The target is the TipAS antibiotic-recognition domain-containing protein.

Target sequence: MKDSEVFEGADDVQQEKWERDLIEKYPESASHVAESKQRMSGWSKEDVVLIQKELAEIDARLVELIDAGVEPEDSRTQDVIADHFRWVSQFWSPNAEAYVALGDMYNESPDFLERFNGIHPKLAPFQRDAMAHYALNALINE

Starting minibinder: SGFLFVLLLEFIFELYEKYGMTPDEMFELVKIAKKLFDETGGDLSQYPSIKKQLVEEFKKLKK

Structure prediction before any mutation:
């Protein structure tokens, strides 16, 4: 029985399957663990509120571009994705492959797909495509 | 890895956005997620277990 005050995933069986498969898709990289712990030290409530707002604003900017008919590869879209990459970089330094995989997860995880579909029906695939373009053009030549 | 923590944050923010969570409650869940992330060494395989614990903690906060 679902409780309207408590979050439930879209399909618990499909979500659990995706969660089990996650390990095979992304083996842990030991080189990033110490860096991640250092970056997340000392957060205040105000930091968390700001971090949440920044992500929500990135989503809203992408929705505006979608509604305007702008493509994922457009420089305006890529500027927003650069901001998303910086948001992610607060927690670890993803390489191109890891950033592509994050975008894939937004479309593969039922929980995350439900979040994106609740914002805009085209957001998850749009952001996934835009992140893939960013990784190919901004990250792979590092 | 920080990959795990990004997933946990986005899950918590979804709860915040969709289910009557206050900023104080969101911060409590982020602190719990940080603790569990540190305890597991950022092991991505722990995401399902940590997510379940966050849901249980969210239910406690709503009481």
């Amino acid at each position: 029985m679902k409780d309207s005050e408590v979050f439930e995933g879209a399909d618990d069986v499909q979500q659990e399957k995706w969660e089990r498969d996650l390990i095979e898709k992304y083996p842990e990289s030991a080189s990033h663990v110490a860096e991640s712990k250092q970056r997340m030290s000392g957060w205040s409530k105000e930091d968390v509120v700001l971090i949440q707002k920044e992500l929500a604003e990135i989503d809203a900017r992408l929705v505006e571009l979608i509604d305007a008919g702008v493509e994922p590869e457009d420089s305006r879209t890529q500027d927003v994705i650069a901001d998303h990459f910086r948001w992610v970089s607060q927690f670890w330094s993803p390489n191109a492959e890891a950033y592509v995989a994050l975008g894939d997860m937004y479309n593969e995880s039922p929980d995350f797909l439900e979040r994106f579909n609740g914002i805009h029906p085209k957001l998850a695939p749009f952001q996934r495509d835009a992140m893939a373009h960013y990784a190919l053009n901004a990250l792979i030549n590092e | 890895s920080g990959f795990l923590f990004v997933l946990l944050l986005e899950f918590i923010f979804e709860l915040y956005e969709k289910y009557g969570m206050t900023p104080d409650e969101m911060f409590e869940l982020v602190k719990i997620a940080k603790k569990l992330f540190d305890e597991t060494g950022g092991d991505l395989s722990q995401y399902p277990s940590i997510k379940k614990q966050l849901v249980e903690e969210f239910k406690k906060l709503k009481k």

Every structure and effect here is computational, so each verdict comes from a prediction rather than an experiment.

The first mutant, Y19→H in binder helix 1, ranks about the same as the starting sequence. Tyrosine lies against target V6 and F7, while the smaller histidine reaches only V6. Binder V55 picks up target F7, which may compensate. The starting design remains the parent sequence, the one on which new substitutions are made.

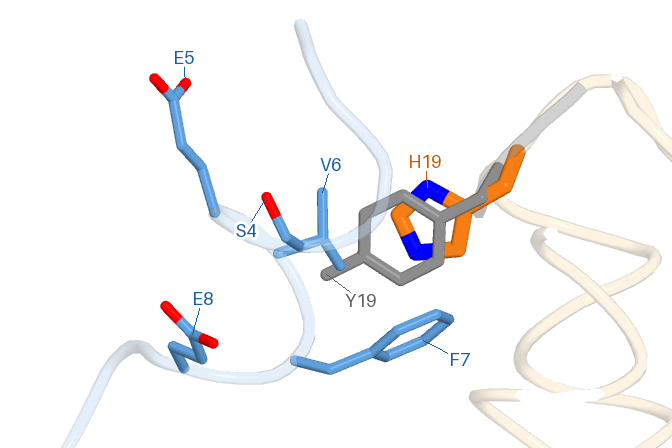
Y19→H near target V6 and F7, with the old side chain gray, the new one orange and target residues blue. These views use one predicted model apiece and draw its polar contacts as dashes; the discussion ignores those that don't recur across predictions.

Y47→V, in helix 3, gives a poorer predicted binder. The tyrosine ring spans target W18, E19 and L22, but valine keeps only E19. The binder also shifts, and its K51 loses a salt bridge to target E19. A short, branched side chain seems unable to cover this patch, and Y47 stays.

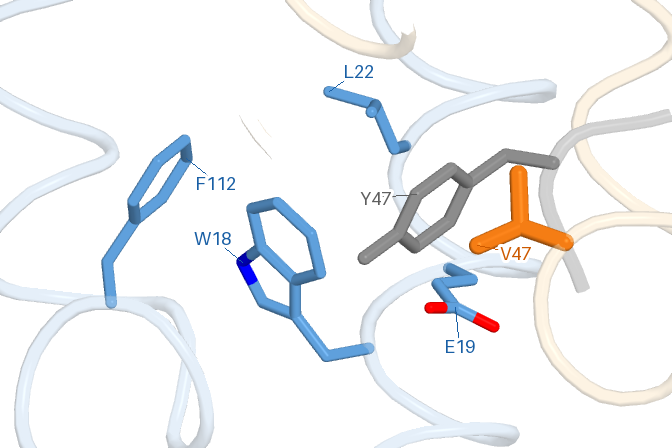
Y47→V beside target W18, E19 and L22.

With F3→S/L44→P, predicted affinity is essentially unchanged. In helix 1, F3 contacts target Y26, W92, A101, L102 and M105, of which serine retains W92 and M105. In helix 3, proline keeps leucine's contacts with target L22 and E28 and trades Y26 for I23. The ring at binder position 3 looks dispensable, at least in this pairing. Neither substitution is kept.

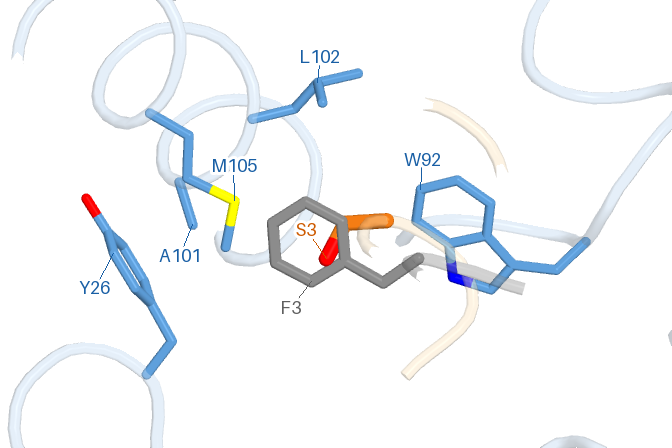
F3→S among target Y26, W92, A101, L102 and M105.

F3→N/E10→R ranks far worse and is discarded. The binder cannot be placed reliably, so there are no new contacts to interpret. In the parent sequence, E10 on helix 1 touches target L55 and hydrogen-bonds to Y106. A longer, positive arginine may fit badly there, and polar asparagine may not suit the hydrophobic site of F3. The earlier tolerance of serine casts more suspicion on arginine, without isolating it.

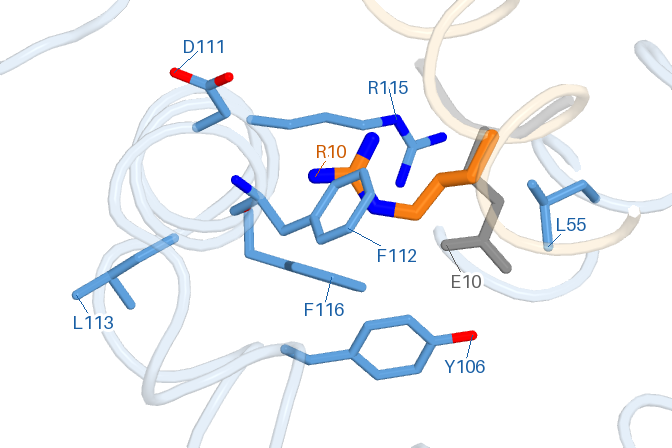
E10→R laid onto the parent's pose, near target L55, Y106, F112 and R115.

F3→M/F27→Y is a better predicted binder and becomes the parent sequence. Flexible methionine stays against target W92, A101 and M105, giving up Y26 and L102. In helix 2, tyrosine preserves phenylalanine's packing with target S44, K45 and V48 and adds a hydrogen bond to the backbone of W43. Binder V55 and K59 also gain contact with target F7. The added hydrogen bond is an attractive explanation, though either substitution could be responsible.

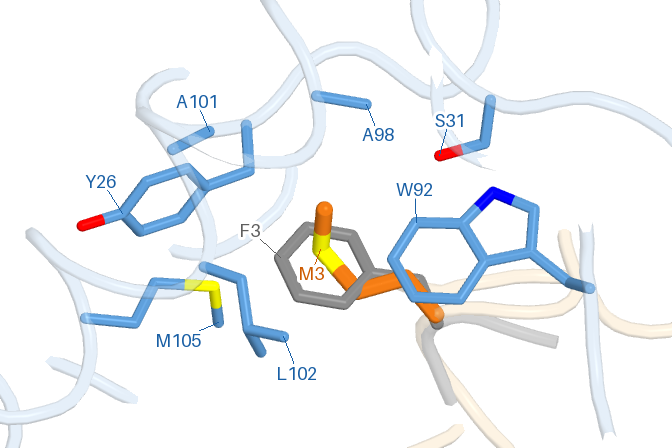
F3→M beside target W92, A101 and M105.

M26→I/L44→Q makes no real difference to the ranking and is not carried forward. M26 in helix 2 reaches target V48, V49 and Q52, whereas isoleucine only grazes V48. At binder position 44, glutamine replaces leucine's packing against target L22 and Y26 with an I23 contact and hydrogen bonds to E28 and the Y26 backbone. Gains and losses may cancel, or both may be minor.

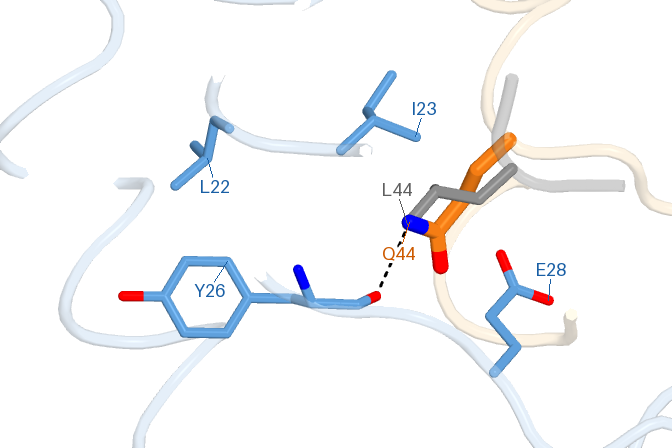
L44→Q near target L22, I23, Y26 and E28.

Predicted affinity decreases sharply with G2→Y/Y27→W. Glycine in helix 1 hardly meets the target, while tyrosine lies against its V33, S36, M40 and W92. Tryptophan keeps the packing of Y27 but loses the hydrogen bond to target W43. Binder V6 and V30 also lose target L102 and W43, respectively. The original F27 lacked that hydrogen bond too, so added bulk may be the larger problem. The pair is dropped.

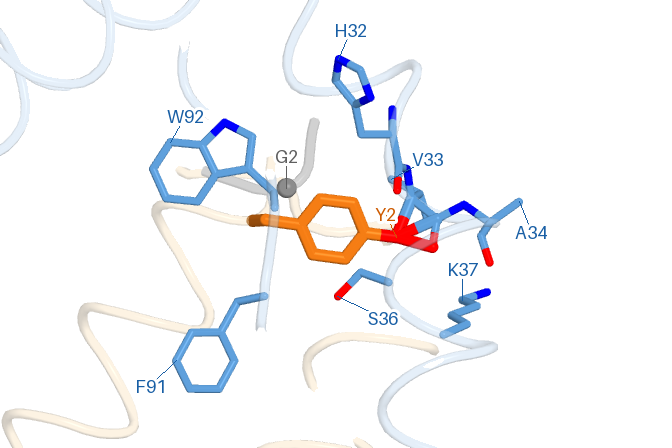
G2→Y near target V33, S36, F91 and W92.

S1→E/K51→L is a much poorer predicted binder, so the parent sequence stands. The binder's first residue only brushes the target in either form. K51 in helix 3, however, forms salt bridges with target E19 and D111, which leucine exchanges for contact with F112. The pose shifts, and binder E17 loses its bridge to target R115. Removing a positive charge between two acids is the likelier cause, although it is not tested alone.

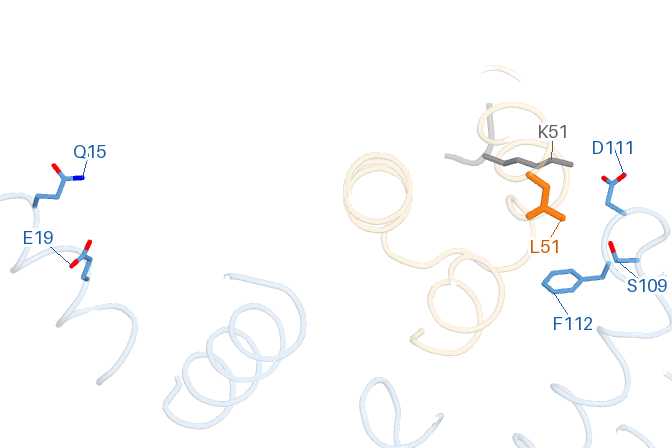
K51→L among target E19, D111 and F112.

V6→F/E17→K, both in helix 1, ranks worse and is set aside. Phenylalanine keeps valine's contacts with target F91, W92 and L102 and adds W87 and V88. Lysine gives up the salt bridge to target R115 and only skims Q52 and I119. The charge reversal may outweigh the extra packing, or the ring itself may crowd the site.

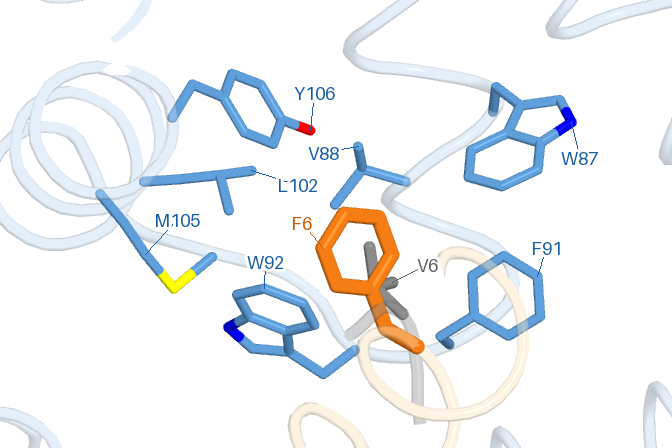
V6→F among target W87, V88, F91, W92 and L102.

For M3→W/E17→T, predicted affinity decreases greatly. Tryptophan adds target Y26 and A98 to methionine's contacts, while the short, neutral threonine cannot form the salt bridge to target R115. Again a larger aromatic touches more of the target in a mutant lacking E17, and again the two effects cannot be separated. Neither is retained.

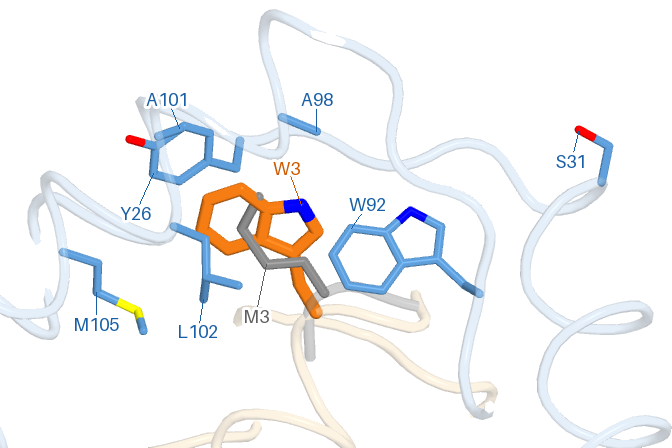
M3→W near target Y26, W92, A98, A101 and M105.

Predicted affinity increases with P23→D/K63→Q, which becomes the parent sequence. Proline, early in helix 2, sits at the edge of contact with target K45 and V49, and aspartate settles against V49. Binder position 63 makes no consistent contact as either residue. Aspartate often stabilizes the start of a helix and could complement target K45, but the contacts alone explain little.

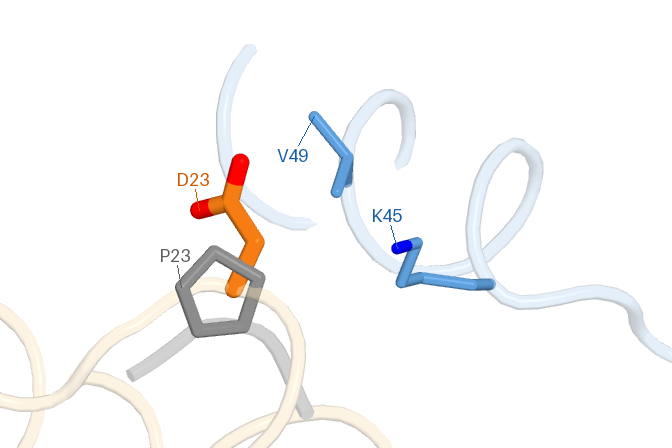
P23→D beside target K45 and V49.

E14→F, alone in helix 1, ranks better and joins the parent sequence. Glutamate rests against target R115, while phenylalanine covers both E114 and R115. Binder Y47 also regains target L22, though V30 loses target W43. The ring probably lies along the aliphatic stems of the two charged residues, and it removes a negative charge near target E114. A charged surface can still offer room for hydrophobic packing.

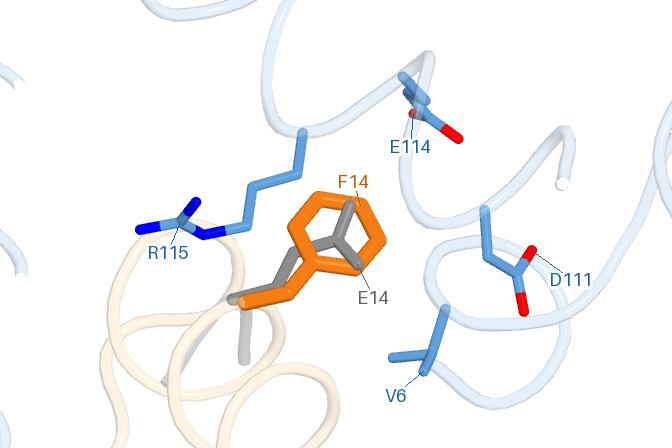
E14→F beside target E114 and R115.

L36→K/P48→D ranks level with the parent sequence and is not adopted. Position 36 in helix 2 has no stable target contact before or after. In helix 3, proline's contact with target E19 gives way to an aspartate close to the like-charged target D111. The binder shifts, and its E17 swaps the bridge to target R115 for a hydrogen bond to Q52, so that bridge is apparently not essential in every pose.

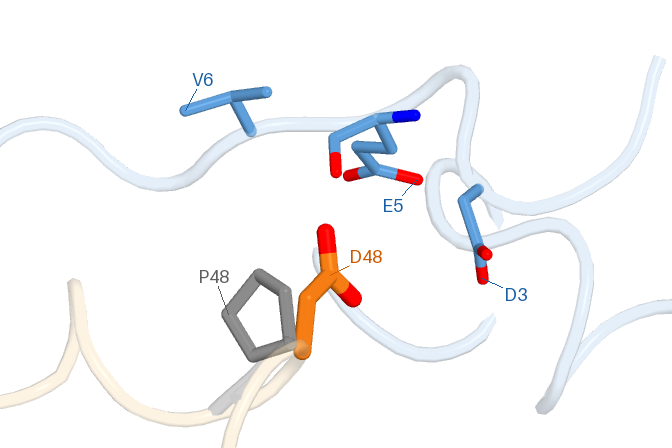
P48→D with the old binder laid onto the new pose, showing target D3, E5 and V6.

L7→D makes a far poorer predicted binder and is rejected. Leucine in helix 1 nestles against target M105 and F112. Aspartate still touches F112, but loses M105 and sits near target E19, while binder V6 and F13 lose target L102 and W87, respectively. The likely cost is placing a charge in a hydrophobic site with another acid nearby.

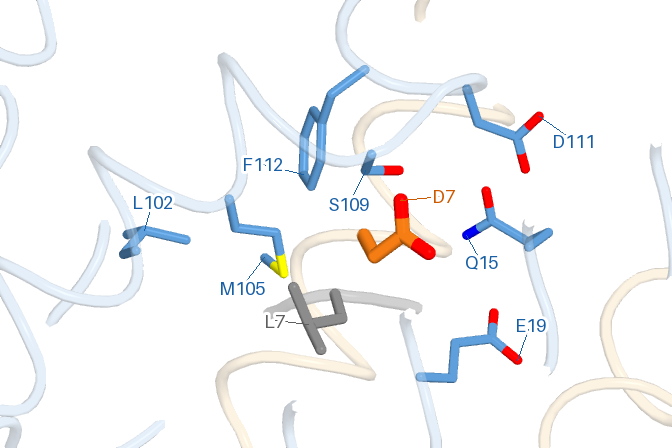
L7→D among target E19, M105 and F112.

I12→V/F58→M leaves predicted affinity about where it was, and the parent sequence is unchanged. Neither residue at position 12 in helix 1 engages the target steadily. In helix 3, F58 touches target F7 and methionine does not. That contact may be expendable, or offset by gains such as a hydrogen bond from binder S1 to target E28.

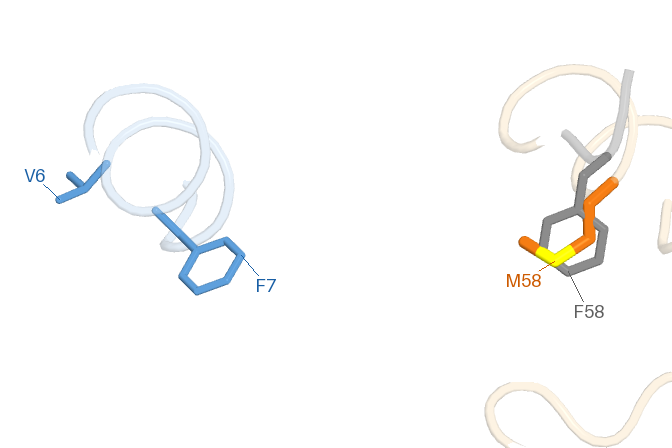
F58→M near target V6 and F7.

V55→I/K59→R, both in helix 3, ranks neither better nor worse and is not kept. V55 contacts target F7, and K59 contacts target D3 and F7, whereas neither replacement holds a lasting contact. This end of the helix appears to contribute little.

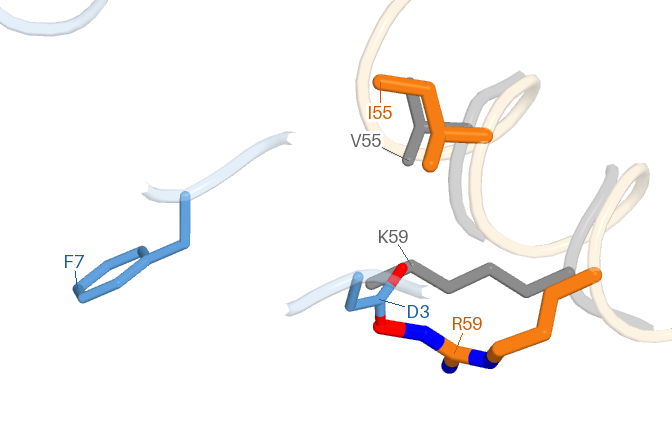
V55→I/K59→R near target D3 and F7.

The best design overall carries F3→M/E14→F/P23→D/F27→Y/K63→Q. It is a far better predicted binder than the start, and its interface is modelled with confidence.

Final sequence: SGMLFVLLLEFIFFLYEKYGMTDDEMYELVKIAKKLFDETGGDLSQYPSIKKQLVEEFKKLKQ

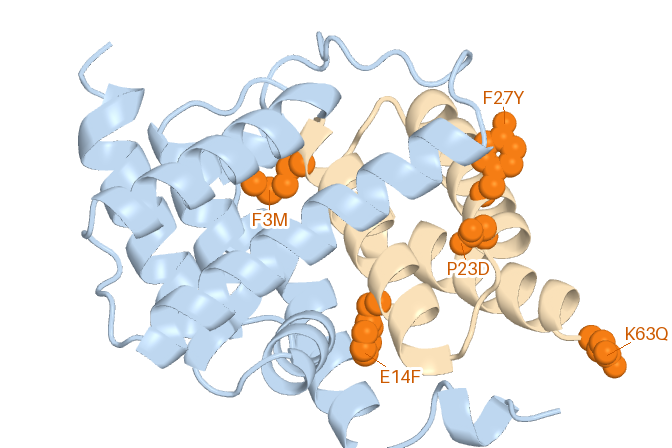
The final complex, with the target pale blue, the binder pale orange and side chains that differ from the start as orange spheres.

The predictions favor a binder whose first helix presents a largely hydrophobic face, with M3, V6 and L7 against target F91, W92, L102, M105 and F112. Single substitutions give the firmest guidance: leucine over aspartate at binder position 7, phenylalanine over glutamate at 14, and tyrosine over valine at 47, where the ring spans target W18, E19 and L22.

Paired substitutions suggest, less firmly, keeping the binder's polar anchors: E10 for target Y106, E17 for target R115, Y27 for the target W43 backbone, and K51 for target E19 and D111. Methionine at 3 and aspartate at 23 also belong to favored pairs, while binder positions 12, 19, 36, 44, 55, 58 and 59 are among those that tolerate the changes tried.

The predictions argue against an acid at position 7, a small residue at 47, and replacing the charged anchors. Extra bulk also deserves caution, since the mutants with larger aromatics at 2, 3, 6 or 27 all rank worse, even where the new ring touches more of the target.